Mutating a minibinder against shikimate kinase

The target is shikimate kinase from an Actinomycetes bacterium: MSASSSLVLVGLMGAGKSSVAAELANKASLRHLDTDRMIEASTGASVADLFAAEGEEAFRSLEFVALKEALASKERVVISTGGGIVTHDDARLLLEEHAPVVFLDVSVPVALERIGENAHERPLLGEDPFFSLTVLDRHRRLFYERVADLTMNVDEKSVEEIADQILERVGSSS

The starting design is a minibinder of 74 residues: MSKEKIKELERKMFSAGESVGEKHGEDAEMKIFAILYRFVSVSDKEKKKKILKEFLHALKPYPDELEAILSFLQ

Here is the predicted structure of the unmutated complex.
């Protein structure tokens, strides 16, 4: 049986949240909502510019609003979130109350490989992306684990394989 | 402080966080790593100095880990 609730993907940058969400949406004939794209559409500015201009706290508040709007969708959707959503206390509480939330669990080396040569341009990674992402993983992992109903290791799996496994697990009666 | 010395400091801060986690649990570890993440996320040396002070303050309950950082800073 498929789940009746919208699917929410969380995880570190480089985990493939947007790609996996798009594949899930395609396979399940659902819409895909990405909270970063929602913020950009509503504000007319890029996520990078908003973070630089408004700061982290204000940006996390925009993420929380976007998550609430996505979850308020009248139709089932697949929601991909930014990696930092779980650091916002109210967003984390909302995610803990929702099902299913899927944590895409990626190792740091694989995450960096997937981010690619543009890792230095990410506002949160700085000059040493491997070390920064390792620290970020240690900071956020407990939050991801606490909100998740399902944890999916993604290191050695294609986007299609990950999407298939999520649908199999979410579709079971439990 | 040189870029190389800052990198060495960051590794010692990381080791301190690991040690806190091993001895005192995941919630303590997560709080220490939150401050370390802020330290590694800024390039401005004055901002790094302020965050380092916060990190040392957060280590006050953990004297072995605090001492390791203070010894490096001499």
């Amino acid at each position: 049986m498929s789940a009746s609730s919208s699917l929410v993907l969380v995880g570190l940058m480089g985990a493939g949240k947007s790609s996996v969400a798009a594949e899930l949406a395609n396979k399940a004939s659902l819409r895909h909502l990405d909270t970063d794209r929602m913020i950009e559409a509503s504000t007319g500015a890029s996520v990078a510019d908003l973070f630089a201009a408004e700061g982290e706290e204000a940006f996390r508040s925009l993420e929380f609003v976007a998550l609430k709007e996505a979850l308020a969708s009248k139709e089932r959707v697949v929601i991909s979130t930014g990696g930092g959503i779980v650091t916002h206390d109210d967003a984390r509480l909302l995610l803990e109350e929702h099902a299913p939330v899927v944590f895409l669990d990626v190792s740091v080396p694989v995450a960096l490989e997937r981010i690619g040569e543009n890792a230095h341009e990410r506002p949160l990674l700085g000059e040493d992306p491997f070390f920064s992402l390792t620290v970020l993983d240690r900071h956020r992992r407990l939050f991801y684990e606490r909100v998740a109903d399902l944890t999916m290791n993604v290191d050695e799996k294609s986007v299609e394989e990950i999407a298939d496994q999520i649908l199999e697990r979410v579709g079971s009666s439990s | 402080m040189s870029k190389e010395k800052i990198k060495e400091l960051e590794r010692k801060m990381f080791s301190a966080g690991e040690s806190v986690g091993e001895k005192h649990g995941e919630d303590a570890e997560m709080k220490i790593f939150a401050i370390l993440y802020r330290f590694v996320s800024v390039s401005d040396k004055e901002k790094k100095k302020k965050i380092l002070k916060e990190f040392l303050h957060a280590l006050k309950p953990y004297p072995d880990e605090l001492e390791a950082i203070l010894s490096f800073l001499q």

The site is a mostly helical stretch of the target. Its F131, V135 and L136, together with L124, offer a nonpolar surface that continues past H139 to L142 and F143. Charge comes from the target's R138 and R146, and from E127 and D128 in a loop. The binder lays its second helix along this surface, using M30, F33, L36, Y37 and V40, while its first helix adds F14 and several charged side chains.

Every structure and outcome here is a model's computed view of the interface, and none is a laboratory measurement. Each design is made from the current lead, the best so far, and compared with it.

We begin in the binder's first helix, where E18 lies against the target's R138 and forms a salt bridge with it. Is binding preserved, improved, or reduced following E18D?

Prediction: preserved. Aspartate, shorter by a methylene group, gives up the packing but keeps the salt bridge, which suggests that the extra length contributes little. The starting design remains the current lead.

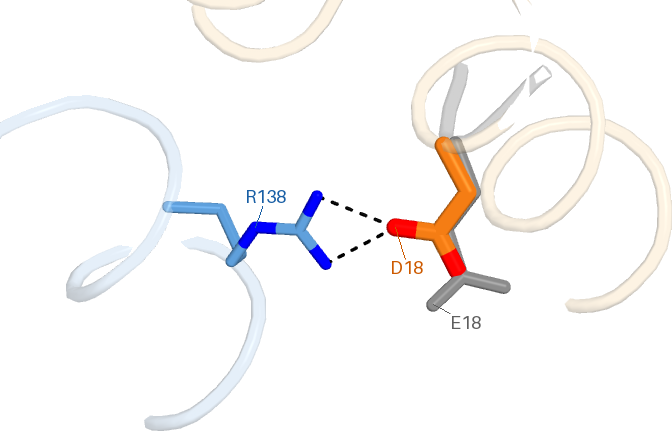
E18D is shown beside target R138, with the old side chain in gray, the new one in orange and the target in blue. Only one of the repeated predictions is pictured each time, with dashes for its possible hydrogen bonds; a bond that most other predictions lack is treated as absent in the text.

In the binder's second helix, D27 pairs with target R146, and V40 rests on target F131. Does the design combining D27E and V40I represent an improvement in binding?

Prediction: yes, an improvement. E27 keeps the salt bridge and also lies against target L142, while I40 reaches beyond F131 to target S132 and V135. Each side chain grows by a carbon without changing character, plausibly filling the interface better, but we cannot say which mutation is responsible. Both go forward in the new lead.

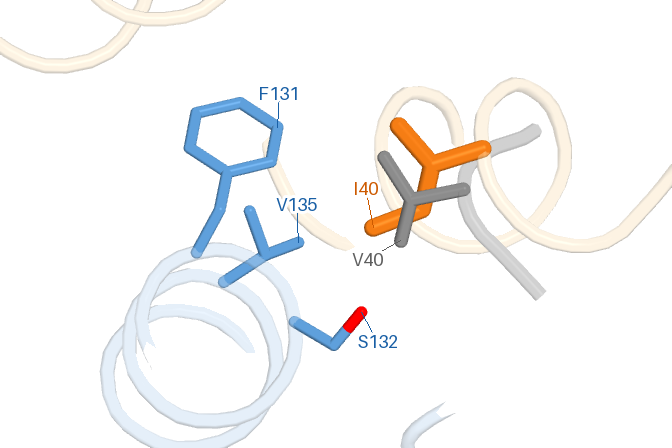
V40I is shown with target F131, S132 and V135.

K45 sits in the binder's third helix and has no lasting contact with the target. Would a K45L design bind less well than the current lead?

Prediction: no, about as well. Leucine finds no regular partner either, so exchanging charge for a nonpolar group here probably goes unfelt at the interface. We keep K45.

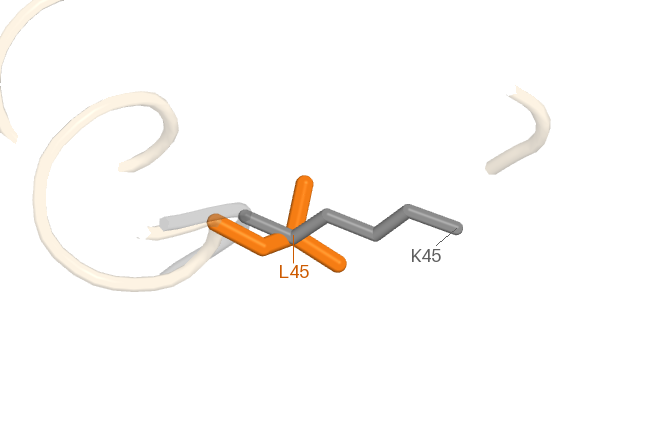
K45L is shown with no target residue near enough to draw.

Back in the first helix, the binder's E10 leans on target F131. Could the charge reversal E10R give the binder a tighter hold?

Prediction: no, the hold stays similar. R10 still touches F131 and forms a salt bridge with target D128, but the binder's neighboring R11 loses those very interactions. One arginine seems simply to take over from the other, and E10 stays.

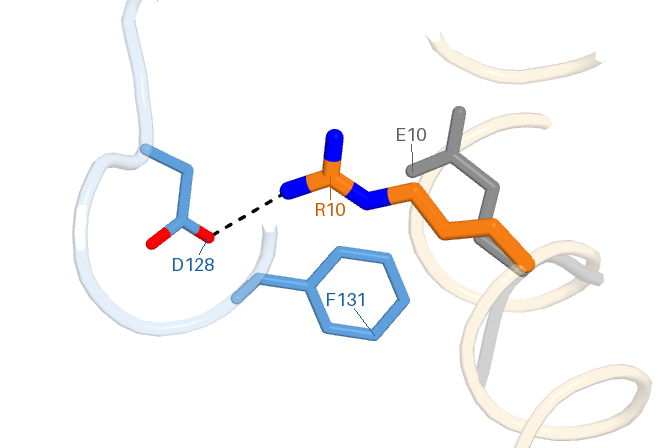
E10R is shown with target D128 and F131.

Now consider L36, in the binder's second helix, which sits against target V135. In short, what is the expected effect of L36N?

Prediction: expected to diminish binding greatly. The model cannot place this binder reliably, so there are no new contacts to interpret. Asparagine is not far from leucine in size, but its amide needs hydrogen bonds that a valine side chain cannot supply, a likely source of the penalty. The mutation is dropped.

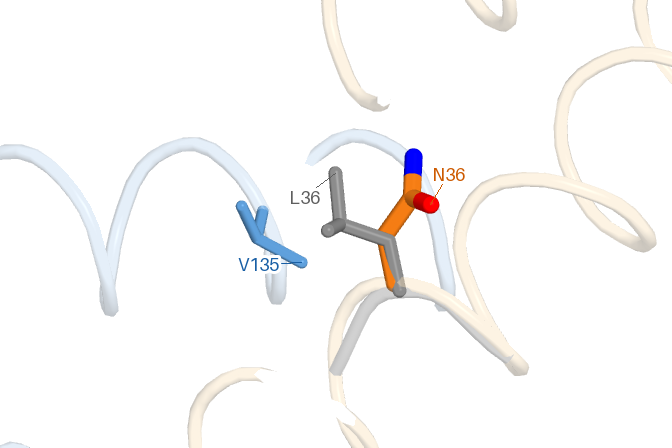
L36N is laid onto the earlier design's pose, next to target V135.

L36G removes altogether the side chain that meets target V135. Is this design likely to gain or lose affinity?

Prediction: likely to lose affinity, by a wide margin. Again no trustworthy arrangement of the complex emerges. Glycine would leave a gap over V135 and also tends to destabilize helices, and either effect could contribute. The lead retains L36.

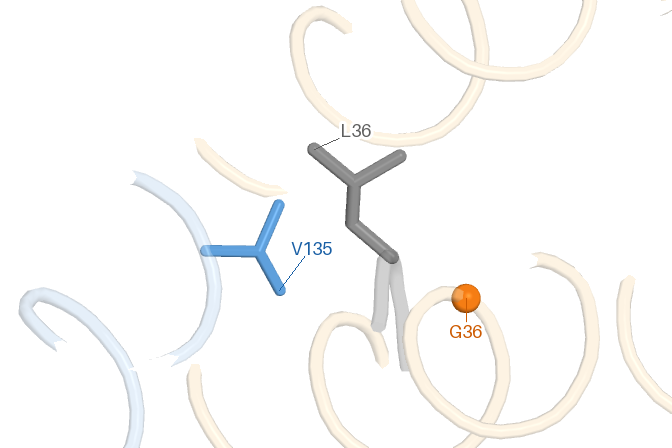
L36G is shown with target V135.

Earlier in the same helix, the binder's M30 lies against target H139, L142 and F143 in the current lead. Does M30D leave binding preserved, improved, or reduced?

Prediction: sharply reduced. The binder has no dependable docked position. A reasonable inference is that a carboxylate pays heavily for shedding water beside the nonpolar L142 and F143. We set this design aside.

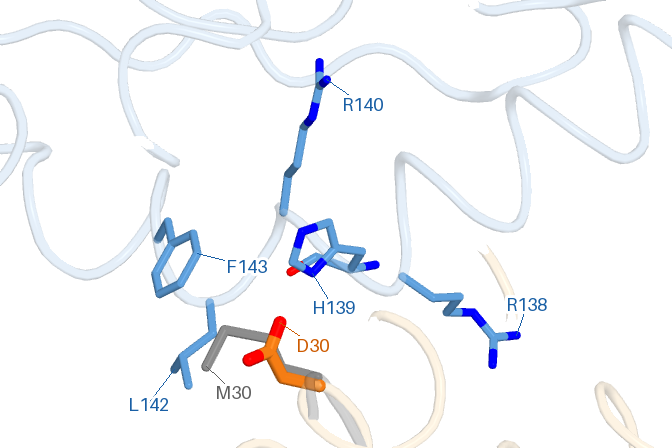
M30D is shown among target R138, H139, R140, L142 and F143.

The binder's Y37, also in the second helix, touches target L124, V135 and L136 and makes a hydrogen bond to the backbone of L124. Does Y37W represent an improvement?

Prediction: yes, binding improves. W37 loses the hydrogen bond but keeps the packing and extends it to target S132 and H139. Elsewhere, binder E26 slips off target L142. The broader indole ring appears to cover enough surface to outweigh both losses, and W37 joins E27 and I40 in the current lead.

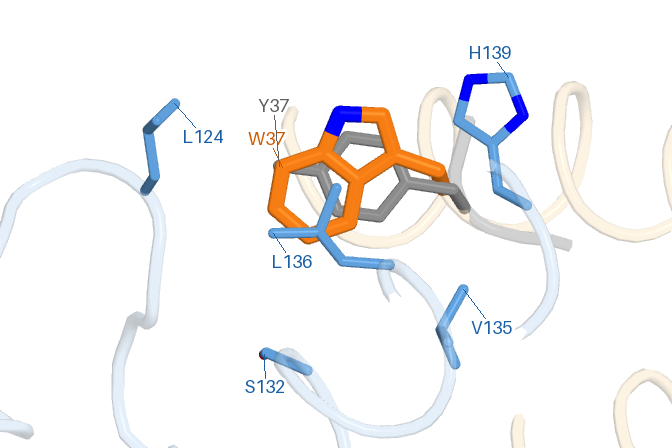
Y37W is shown with target L124, S132, V135, L136 and H139.

A helical turn further on, the binder's S41 makes no consistent contact with the target. Would S41K bind less well than the current lead?

Prediction: yes, less well. K41 forms a salt bridge with target E56 and binder E26 returns to target L142, while binder M30 loses touch with target H139. These contacts do not clearly explain the decline, though an exposed salt bridge often earns little because both charges are already well solvated. S41 stays.

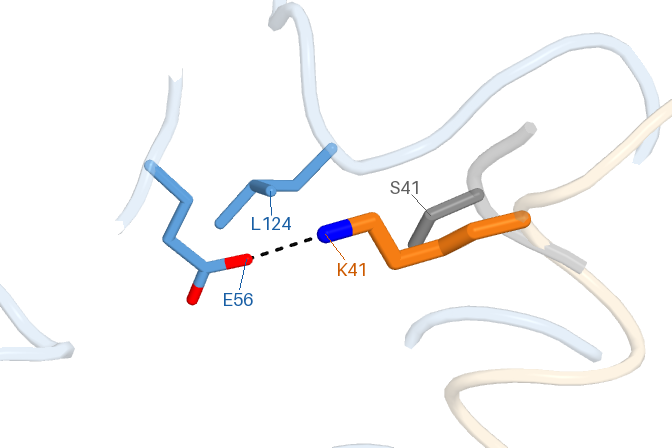
S41K is shown with target E56 and L124.

We return to the binder's L36 and its contact with target V135. Could L36M, which brings a longer nonpolar side chain, give a tighter hold?

Prediction: no, a looser hold. M36 touches target F131 as well as V135, while binder R11 loses its contact with F131. The setback is smaller than with asparagine or glycine, suggesting that nonpolar character matters and that branched leucine fits better than flexible methionine. The lead is unchanged.

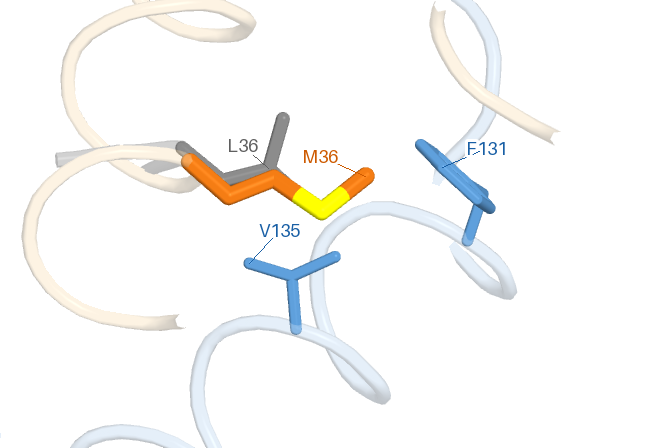
L36M is shown with target F131 and V135.

The ring of F33, in the binder's second helix, nestles against target V135, R138 and H139. What effect on binding should we expect from F33R?

Prediction: expected to diminish binding severely. The model settles on no convincing complex. Arginine removes the aromatic ring and would put a positive charge near target R138, so lost packing and repulsion are both plausible causes. We keep F33.

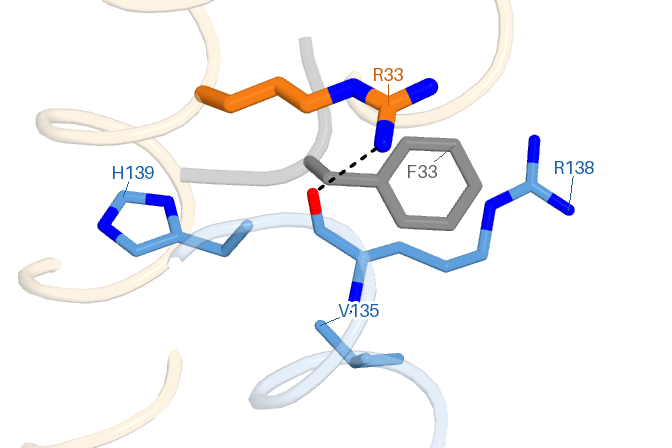
F33R is shown with target V135, R138 and H139.

The next design changes both the binder's E27, which pairs with target R146, and F33, with its contacts to target V135, R138 and H139. Is the combination of E27Y and F33Y likely to gain or lose affinity?

Prediction: likely to lose a great deal of affinity. Y27 has no salt bridge and only grazes target L142. Y33 keeps R138 and H139 but leaves V135, and binder W37 also parts from H139. The missing charge pair, a poorly accommodated hydroxyl at position 33, or both could be responsible. Neither mutation goes forward.

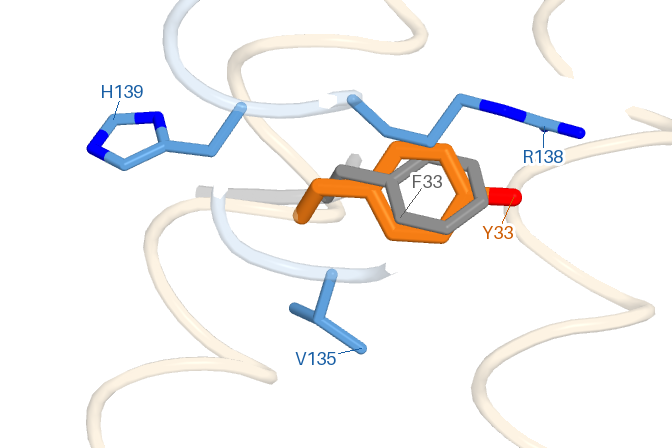
F33Y is shown with target V135, R138 and H139.

Suppose a small hydroxyl-bearing side chain replaces the binder's L36 against target V135. Is binding preserved, improved, or reduced following L36S?

Prediction: greatly reduced. No reliable binding geometry is found. Serine is both short and polar, so it probably fails to cover V135, in keeping with asparagine and glycine. Leucine remains in the lead.

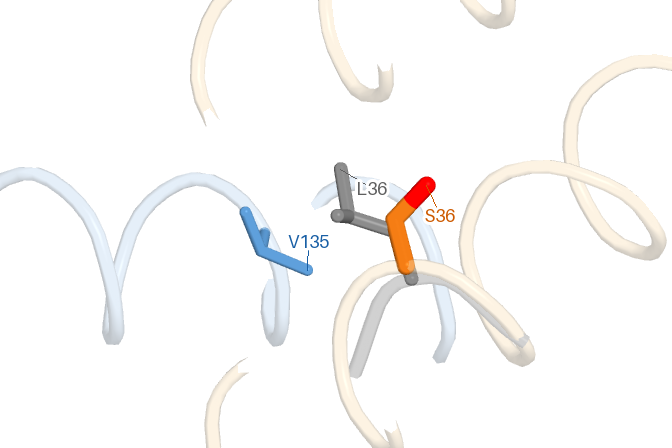
L36S is laid onto the earlier design's pose, next to target V135.

F33L keeps the binder nonpolar where it meets target V135, R138 and H139, but exchanges the ring for a smaller branched group. Is this design an improvement?

Prediction: no, a regression. L33 touches R138 and H139 but not V135. Binder F14 gains contact with R138, while binder I40 loses target S132. Leucine does less harm than arginine, yet phenylalanine's size and flat face seem better able to span this patch, and F33 is retained.

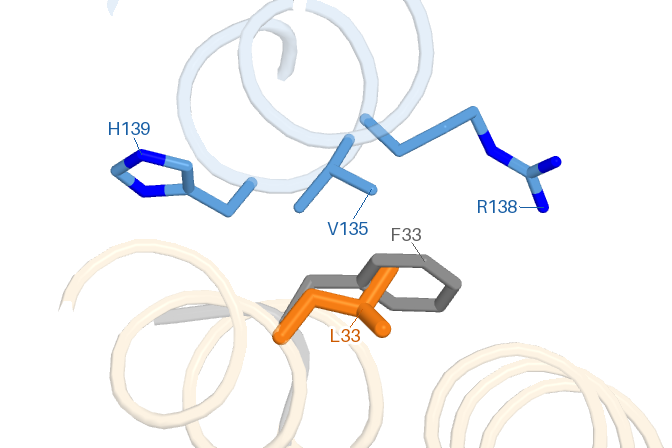
F33L is shown with target V135, R138 and H139.

Look again at the binder's M30, lying against target H139, L142 and F143. Would M30S bind less well than the current lead?

Prediction: no, it would bind better. S30 gives up F143 but still touches L142 and forms a hydrogen bond to the backbone of H139. Binder E26 also regains L142. Methionine's bulk is apparently dispensable, and a small neutral hydroxyl with a backbone partner seems to suit a spot where charged aspartate fares badly. S30 enters the current lead.

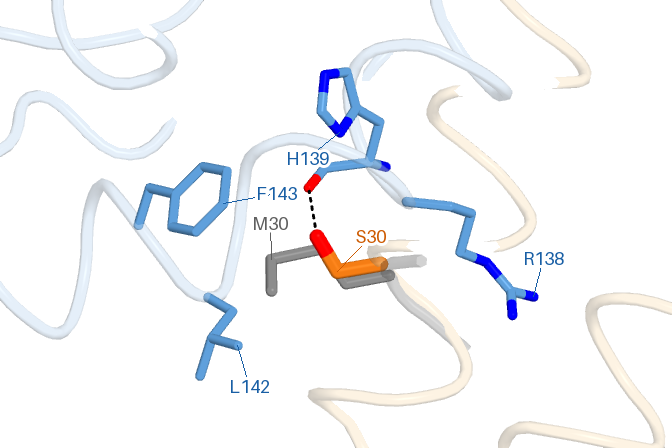
M30S is shown with target R138, H139, L142 and F143.

Near the start of the first helix, the binder's K3 forms a salt bridge with E127 in the target's loop. Could K3Y tighten the hold?

Prediction: no, the hold stays similar. Y3 makes a hydrogen bond to E127 in place of the salt bridge. Either the interactions are of comparable value or neither counts for much. We keep K3.

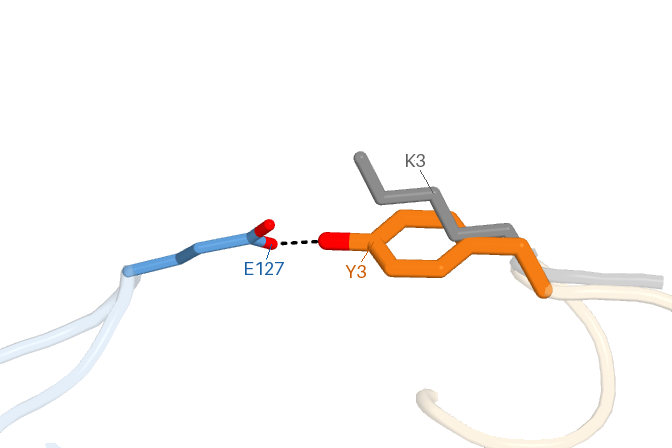
K3Y is shown with target E127.

K3L replaces that same partner of target E127 with a purely nonpolar side chain. What is the expected effect on binding?

Prediction: expected to have no appreciable effect. L3 makes no persistent contact with the target, so the link to E127 probably contributes little. The lead stays as it is.

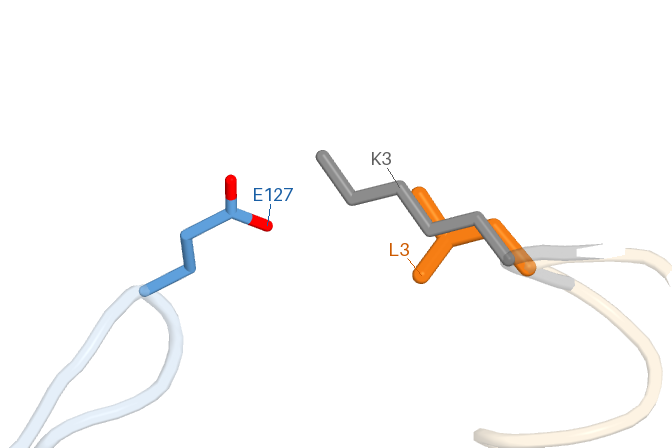
K3L is shown with target E127.

The best design overall carries D27E, M30S, Y37W and V40I. It is predicted to bind far better than the starting design, and its interface is modelled with confidence.

Its sequence is: MSKEKIKELERKMFSAGESVGEKHGEEAESKIFAILWRFISVSDKEKKKKILKEFLHALKPYPDELEAILSFLQ

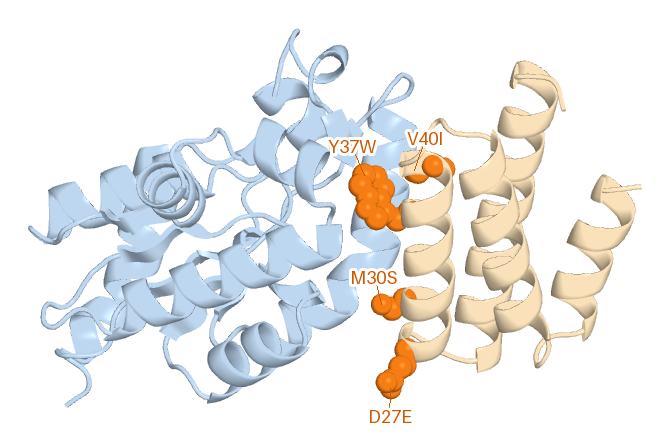
The whole final complex is shown with the target in pale blue, the binder in pale orange and the side chains that differ from the start as orange spheres.

What, then, does this target want from a binder? The predictions favor a second helix that fits nonpolar side chains closely around target V135: phenylalanine at binder position 33, leucine at 36 and a broad tryptophan ring at 37. They also favor isoleucine at 40 together with glutamate at 27, facing target F131 and R146 respectively, although that gain belongs to the pair. At position 30 they prefer a small, neutral serine that can hydrogen bond to the backbone of target H139.

Around this core, the final model has binder F14 against target F131, T134 and V135, binder E18 and E29 paired with target R138, and binder R11 paired with target D128. Of these, only position 18 is tested directly, and either acidic residue serves. Binder positions 3, 10 and 45 also tolerate the mutations tried, without predicted gain.

The predictions weigh most heavily against glycine or a polar residue at binder position 36, arginine at 33, aspartate at 30, and tyrosines at 27 and 33 together. They also disfavor leucine at 33, methionine at 36 and lysine at 41. The last two each reach a new target residue and still lower predicted binding, so an added contact has to be judged by the fit of the whole interface.